Designing a minibinder against Thermus thermophilus HU

The target is DNA-binding protein HU from Thermus thermophilus: AAKKTVTKADLVDQVAQATGLKKKDVKAMVDALLAKVEEALANGSKVQLTGFGTFEVRKRKARTGVKPGTKEKIKIPATQYPAFKPGKALKDKVKK

The starting binder is: MKKLEKFNKAFEKGKIKSIKEAARLFKEAMKEFKKELEKAKKNGASKKEIDKIIMKALTALARMLFFILEKKYPDAAKEFVNANQ

Computed backbone of the complex, before any changes:
Amino acid sequence: AAKKTVTKADLVDQVAQATGLKKKDVKAMVDALLAKVEEALANGSKVQLTGFGTFEVRKRKARTGVKPGTKEKIKIPATQYPAFKPGKALKDKVKK
Amino acid sequence: MKKLEKFNKAFEKGKIKSIKEAARLFKEAMKEFKKELEKAKKNGASKKEIDKIIMKALTALARMLFFILEKKYPDAAKEFVNANQ
Repeated sequence: AAKKTVTKADLVDQVAQATGLKKKDVKAMVDALLAKVEEALANGSKVQLTGFGTFEVRKRKARTGVKPGTKEKIKIPATQYPAFKPGKALKDKVKK
Repeated sequence: MKKLEKFNKAFEKGKIKSIKEAARLFKEAMKEFKKELEKAKKNGASKKEIDKIIMKALTALARMLFFILEKKYPDAAKEFVNANQ
């Protein structure tokens, strides 16, 4: 069967259901987590959640490539992108 | 925040085996967090002090969210970790 996309709403519901906490409160905490990550990455900082993993901005170096369909060399500029580095504990839980 | 530290420590040691156990500890930690956060705001705590309290709670949340994912949506949990290596 096709893999189901697990949404923020799905996880909020599951946490609220398991804990008995109000869904509104759980959602607010999830939104706060996402907001902290967004703010930090926008500022070039990283978010290290000890024992879980680290959200960070990673860079790809500038390089020389070839224009598609030609032999012409082009300069591919350096880029930045958001990334998550899972900690050892998370990697171990899914390792088989 | 003693209950929040207990939750985080139990996860670090791999002692939490079930969603029910995780949920119980998380609920207690979150009740403590809410009280401590409101107390800090009332006492005029700095943004830096408030951020430290919040970050501890958000770390616990991240662990709780992934635990749910691992137990109820194991393919999604594997995909999340593998996609971010």

Nothing here is measured: both the structures and the effects on binding are computed predictions.

1. The starting design is our first reference. Its Leu69, Glu70 and Lys72 touch target Val6, Lys93 and Gln14, respectively. Would a Leu69Ala/Glu70Leu/Lys72Asn candidate lose grip? No, its predicted grip stays about the same, and the reference stands. Ala69 only grazes target Leu11, but Leu70 still meets Lys93 and Asn72 keeps a hydrogen bond to Gln14. Binder Tyr73 picks up Leu11 and Gln14, perhaps compensating for the shortened side chain at 69.

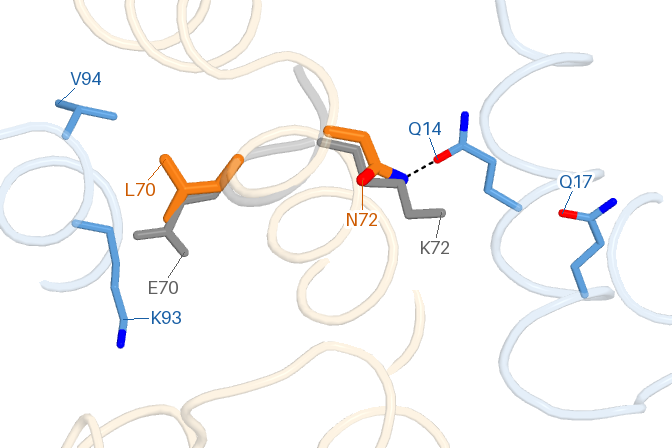
Lys72Asn and Glu70Leu, with old side chains in gray and new ones in orange, lie near target Gln14 and Lys93 in blue. Dashes in these pictures mark polar contacts in a single prediction; the text goes by what most predictions agree on, which may be fewer bonds.

2. Binder Arg63 lies against target Gly51 and Phe52 and hydrogen-bonds to the Thr50 backbone. Does Arg63Asn weaken the interaction? No, the modelled interaction tightens, and this becomes the reference. Asn63 bonds to the backbone of both Thr50 and Phe52, while binder Glu12 and Thr59 gain contact with target Gly51 and Thr50, respectively. A short amide probably suits this stretch of backbone and lets its neighbors approach.

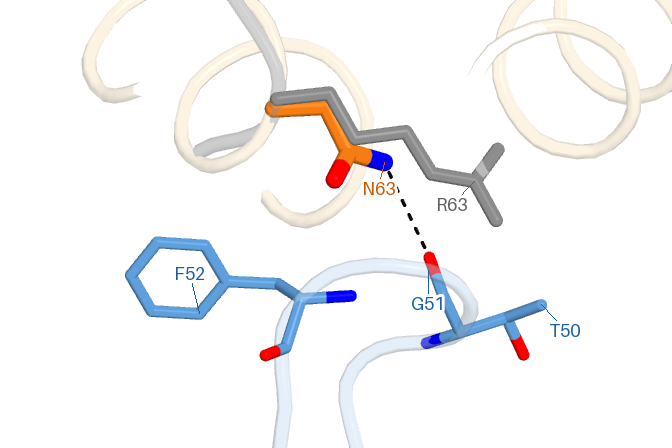
Arg63Asn is shown with target Thr50, Gly51 and Phe52.

3. Binder Phe66 sits among target Phe52, Leu90 and Lys93. If we can afford only swaps that improve binding, does Phe66Tyr qualify? It doesn't; predicted binding goes down, so Phe66 stays. Tyr66 loses Lys93, and binder Asn63 loses its bond to target Thr50. The added hydroxyl is probably hard to accommodate in these largely nonpolar surroundings.

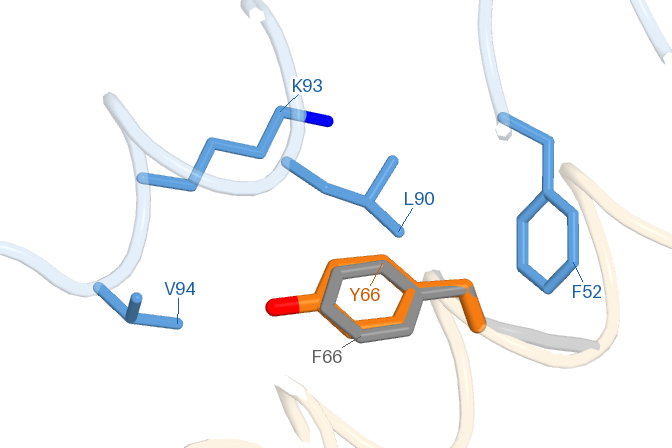
Phe66Tyr is shown with target Phe52, Leu90, Lys93 and Val94.

4. Binder Lys27 just brushes target Thr19, and binder Ile68 rests on target Gln14. Compared with the reference, does Lys27Arg/Ile68Val improve binding? Yes, computed binding improves slightly, and both swaps carry forward. Arg27 hydrogen-bonds to the Thr19 backbone, and Val68 touches target Val15 as well as Gln14. Either arginine's reach or valine's compact fit could be responsible.

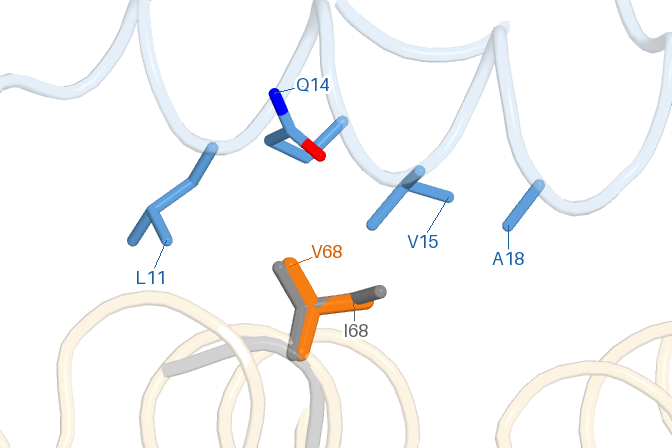
Ile68Val appears beside target Leu11, Gln14, Val15 and Ala18.

5. Binder Ala23 touches target Ala18 and Thr19; Leu58 covers target Met29, Ala32, Leu33 and Lys36; and Ala62 meets target Phe52. Would Ala23Ser/Leu58Ser/Ala62Trp bind more weakly than the reference, or more strongly? Far more weakly, the prediction says, so we discard it. Ser23 bonds to the Ala18 backbone, Ser58 retains only Leu33, and Trp62 spreads across target Leu33, Leu49, Phe52 and Phe55. Binder Thr59 loses target Leu49 and Thr50. Crowding by tryptophan and the loss of leucine's nonpolar surface are both plausible causes.

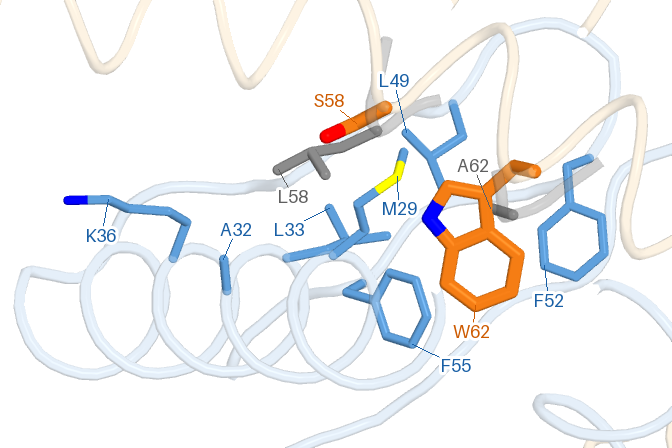
Ala62Trp and Leu58Ser appear with target Met29, Ala32, Leu33, Lys36, Leu49, Phe52 and Phe55.

6. Binder Lys31 makes no lasting contact with the target. Does Lys31Arg improve recognition? No, predicted recognition is essentially unaffected, and we keep the reference. Arg31 also stays clear of the target, which probably explains why trading one positive side chain for another matters little, although some contacts slip elsewhere.

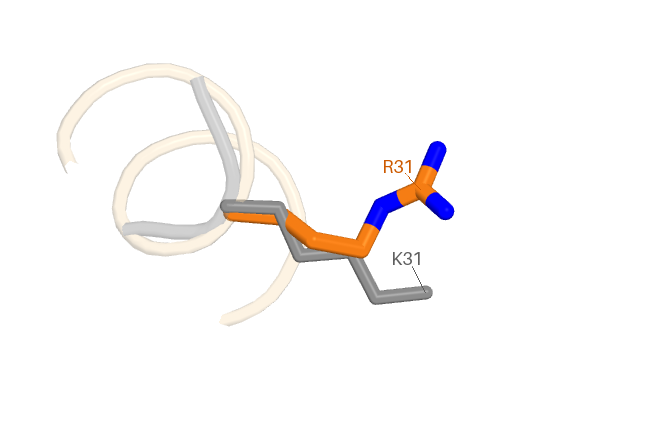
Lys31Arg is shown with no target residue close enough to draw.

7. Binder Glu12 lies on target Thr50 and Gly51, Ser18 has no steady partner, and Ala23 touches target Ala18 and Thr19. Would a Glu12Ile/Ser18Thr/Ala23Gly candidate lose grip? No, its grip is expected to tighten, and it becomes the reference. Ile12 covers the same target loop, Thr18 remains unengaged, and Gly23 only skims its former partners. Binder Phe11 gains a backbone hydrogen bond with target Lys93, and binder Ile19 and Phe26 settle on target Ala18 and Thr19. An uncharged side chain may suit that loop better, or glycine may allow a closer approach, but we cannot separate the swaps.

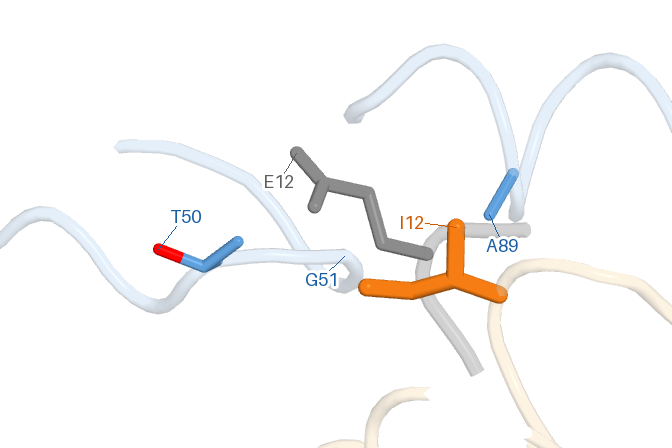
Glu12Ile is shown with target Thr50, Gly51 and Ala89.

8. Binder Asp75 has no stable target contact, while Lys78 leans on target Val94. Does Asp75Trp/Lys78Met weaken the interaction? No, the modelled interaction hardly changes, and neither swap is kept. Trp75 reaches target Lys3 and bonds to the backbone of target Lys4, but Met78 nearly lets go of Val94, and binder Arg27 loses a bond to target Gly20. The gains and losses may cancel.

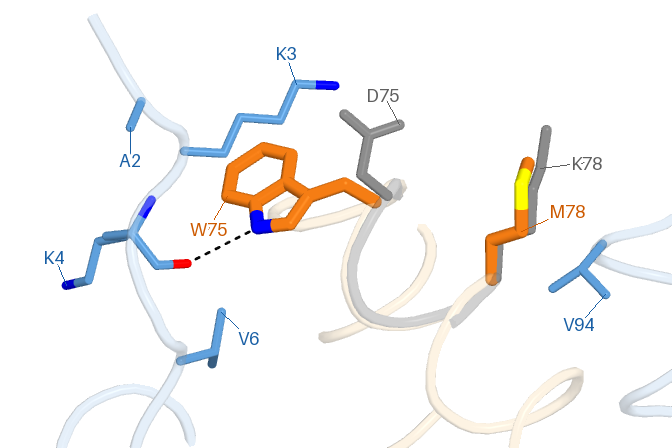
Asp75Trp and Lys78Met appear with target Lys3, Lys4, Val6 and Val94.

9. Binder Val81 nestles among target Pro86, Leu90, Lys91 and Val94, and binder Asn84 touches target Phe84 and Pro86. On a budget reserved for better binders, does Val81Met/Asn84Ser qualify? It doesn't; predicted binding falls sharply, and the reference holds. Met81 keeps valine's partners, Ser84 loses target Phe84, and binder Arg27 loses its bonds to the target backbone. The longer methionine may shift how the binder sits, or serine may be too small to cover the aromatic ring.

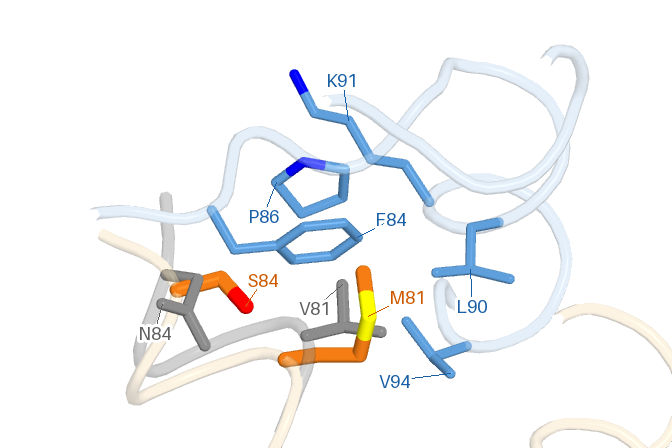
Val81Met and Asn84Ser appear with target Phe84, Pro86, Leu90, Lys91 and Val94.

10. Binder Leu58 now touches target Ala32, Leu33 and Lys36, Ala62 faces target Phe52, and Val81 fills the site we just saw. Against the reference, does Leu58Ile/Ala62Val/Val81Phe improve binding? No, computed binding declines steeply, and the candidate is dropped. Ile58 loses Ala32, Val62 adds target Leu33 and Leu49, and Phe81 keeps the same neighbors. Binder Phe11 and Arg27 lose hydrogen bonds to target Lys93 and Gly20. Extra bulk at 62 or 81 may be prying other parts of the interface apart.

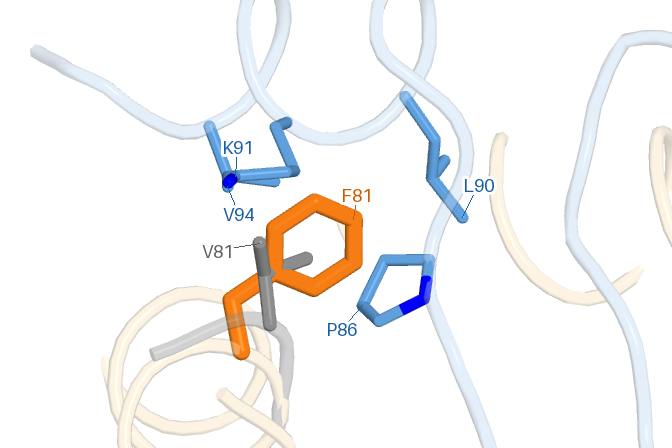
Val81Phe is shown among target Pro86, Leu90, Lys91 and Val94.

11. Binder Thr59 contacts target Leu49 and Thr50; Phe66 meets target Phe52, Leu90 and Lys93; and Tyr73 covers target Val6 and Leu11. Would Thr59Val/Phe66Glu/Tyr73Leu be weaker or stronger than the reference? Much weaker, by prediction, so nothing carries forward. Val59 loses Thr50, Leu73 loses Leu11, and binder Phe11 leaves Leu90 and Lys93. Glu66 forms a salt bridge with Lys93 and bonds to the Leu90 backbone, yet this may not repay burying a charge. That reading agrees with the tyrosine result, though the other swaps could contribute.

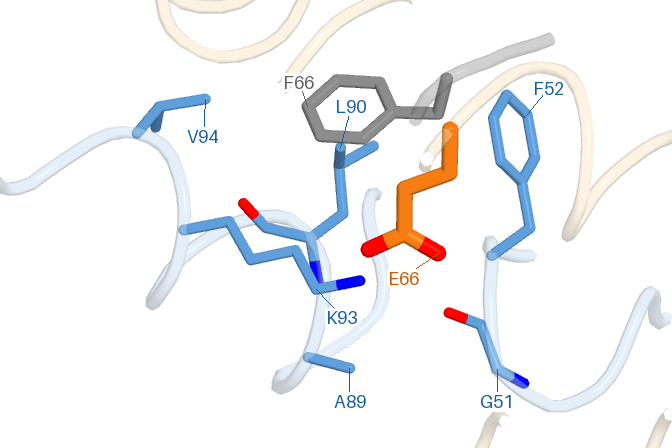
Phe66Glu is shown with target Phe52, Leu90 and Lys93.

12. Binder Arg27 bonds to the backbone of target Thr19 and Gly20, while Val81 contacts target Pro86, Leu90, Lys91 and Val94. Does Arg27His/Val81Glu improve recognition? No, modelled recognition worsens greatly, and the reference remains. His27 keeps the Thr19 bond and touches target Leu21 but loses Gly20. Glu81 holds on to Val94 alone. A carboxylate in this greasy site seems the likelier culprit, although neither swap is tested separately.

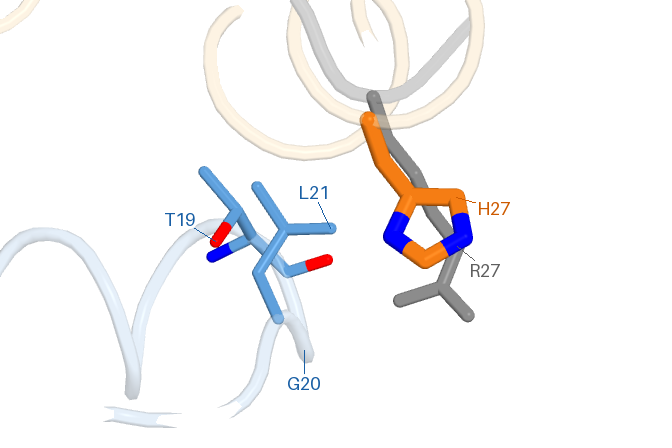
Arg27His appears beside target Thr19, Gly20 and Leu21.

13. Binder Arg24 scarcely reaches target Ala18, and binder Ile54 has no persistent target contact. Would an Arg24Phe/Ile54Glu candidate lose grip? No, its expected grip is about the same, and the reference is unchanged. Phe24 and Glu54 are as uninvolved as the residues they replace, which probably explains why such drastic changes in chemistry count for so little.

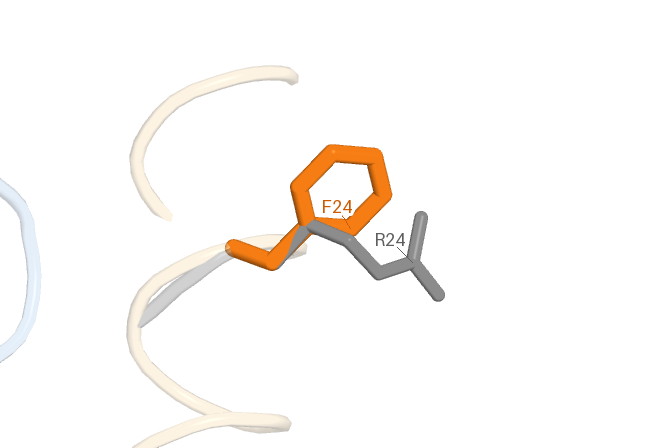
Arg24Phe is shown without target residues, as none is near enough to draw.

14. Binder Glu70 and Ala77 lightly touch target Lys93 and Val94, respectively, and Phe80 rests against target Phe52 and Phe84. Does Glu70Ala/Ala77Leu/Phe80Leu weaken the interaction? Yes, it is predicted to weaken it severely, and the swaps are left behind. Ala70 contacts Lys93, Leu77 presses on target Leu90 and Val94, and Leu80 loses Phe52. Binder Phe11 also loses Leu90 and its bond to Lys93. The missing ring at 80 or crowding at 77 could be responsible, given that an earlier candidate tolerates losing Glu70.

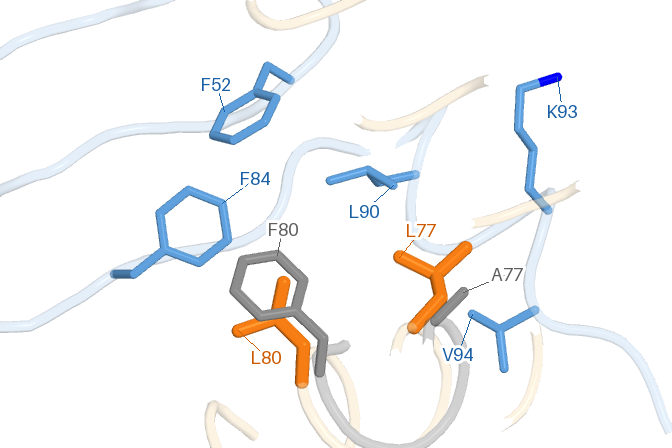
Phe80Leu and Ala77Leu appear with target Phe52, Phe84, Leu90, Lys93 and Val94.

The best design overall is candidate 7, which carries Glu12Ile/Ser18Thr/Ala23Gly/Lys27Arg/Arg63Asn/Ile68Val. It is predicted to bind far better than the start, and its interface is modelled with confidence.

Its sequence is: MKKLEKFNKAFIKGKIKTIKEAGRLFREAMKEFKKELEKAKKNGASKKEIDKIIMKALTALANMLFFVLEKKYPDAAKEFVNANQ

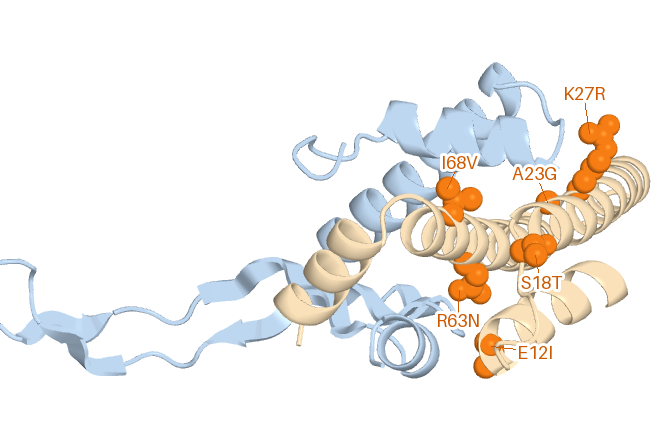
The whole final complex shows the target in pale blue and the binder in pale orange, with side chains that differ from the start as orange spheres.

So what does this target want? The predictions favor a broad nonpolar face. Binder Leu58, Leu61 and Leu65 lie along the target helix spanning Met29 to Leu33, while Val68, Leu69 and Tyr73 cover target Val6, Leu11, Gln14 and Val15. Phenylalanines at binder positions 11, 66 and 80, together with Val81, engage the patch around target Phe52, Phe84 and Leu90.

They also favor polar side chains that reach the target's backbone. Asparagine at binder position 63 is the clearest case, since it helps on its own. Arginine at 27, which bonds to target Thr19 and Gly20, is supported only in combination with another swap, and the evidence for Ile12, Gly23 and Val68 is likewise shared.

The predictions argue against adding polarity at binder position 66. Less certainly, because the swaps come in groups, they argue against enlarging Ala62 or Ala77, replacing Leu58 or Phe80, and putting bulk or charge at 81. New local contacts bring no assured gain in predicted binding when contacts elsewhere give way.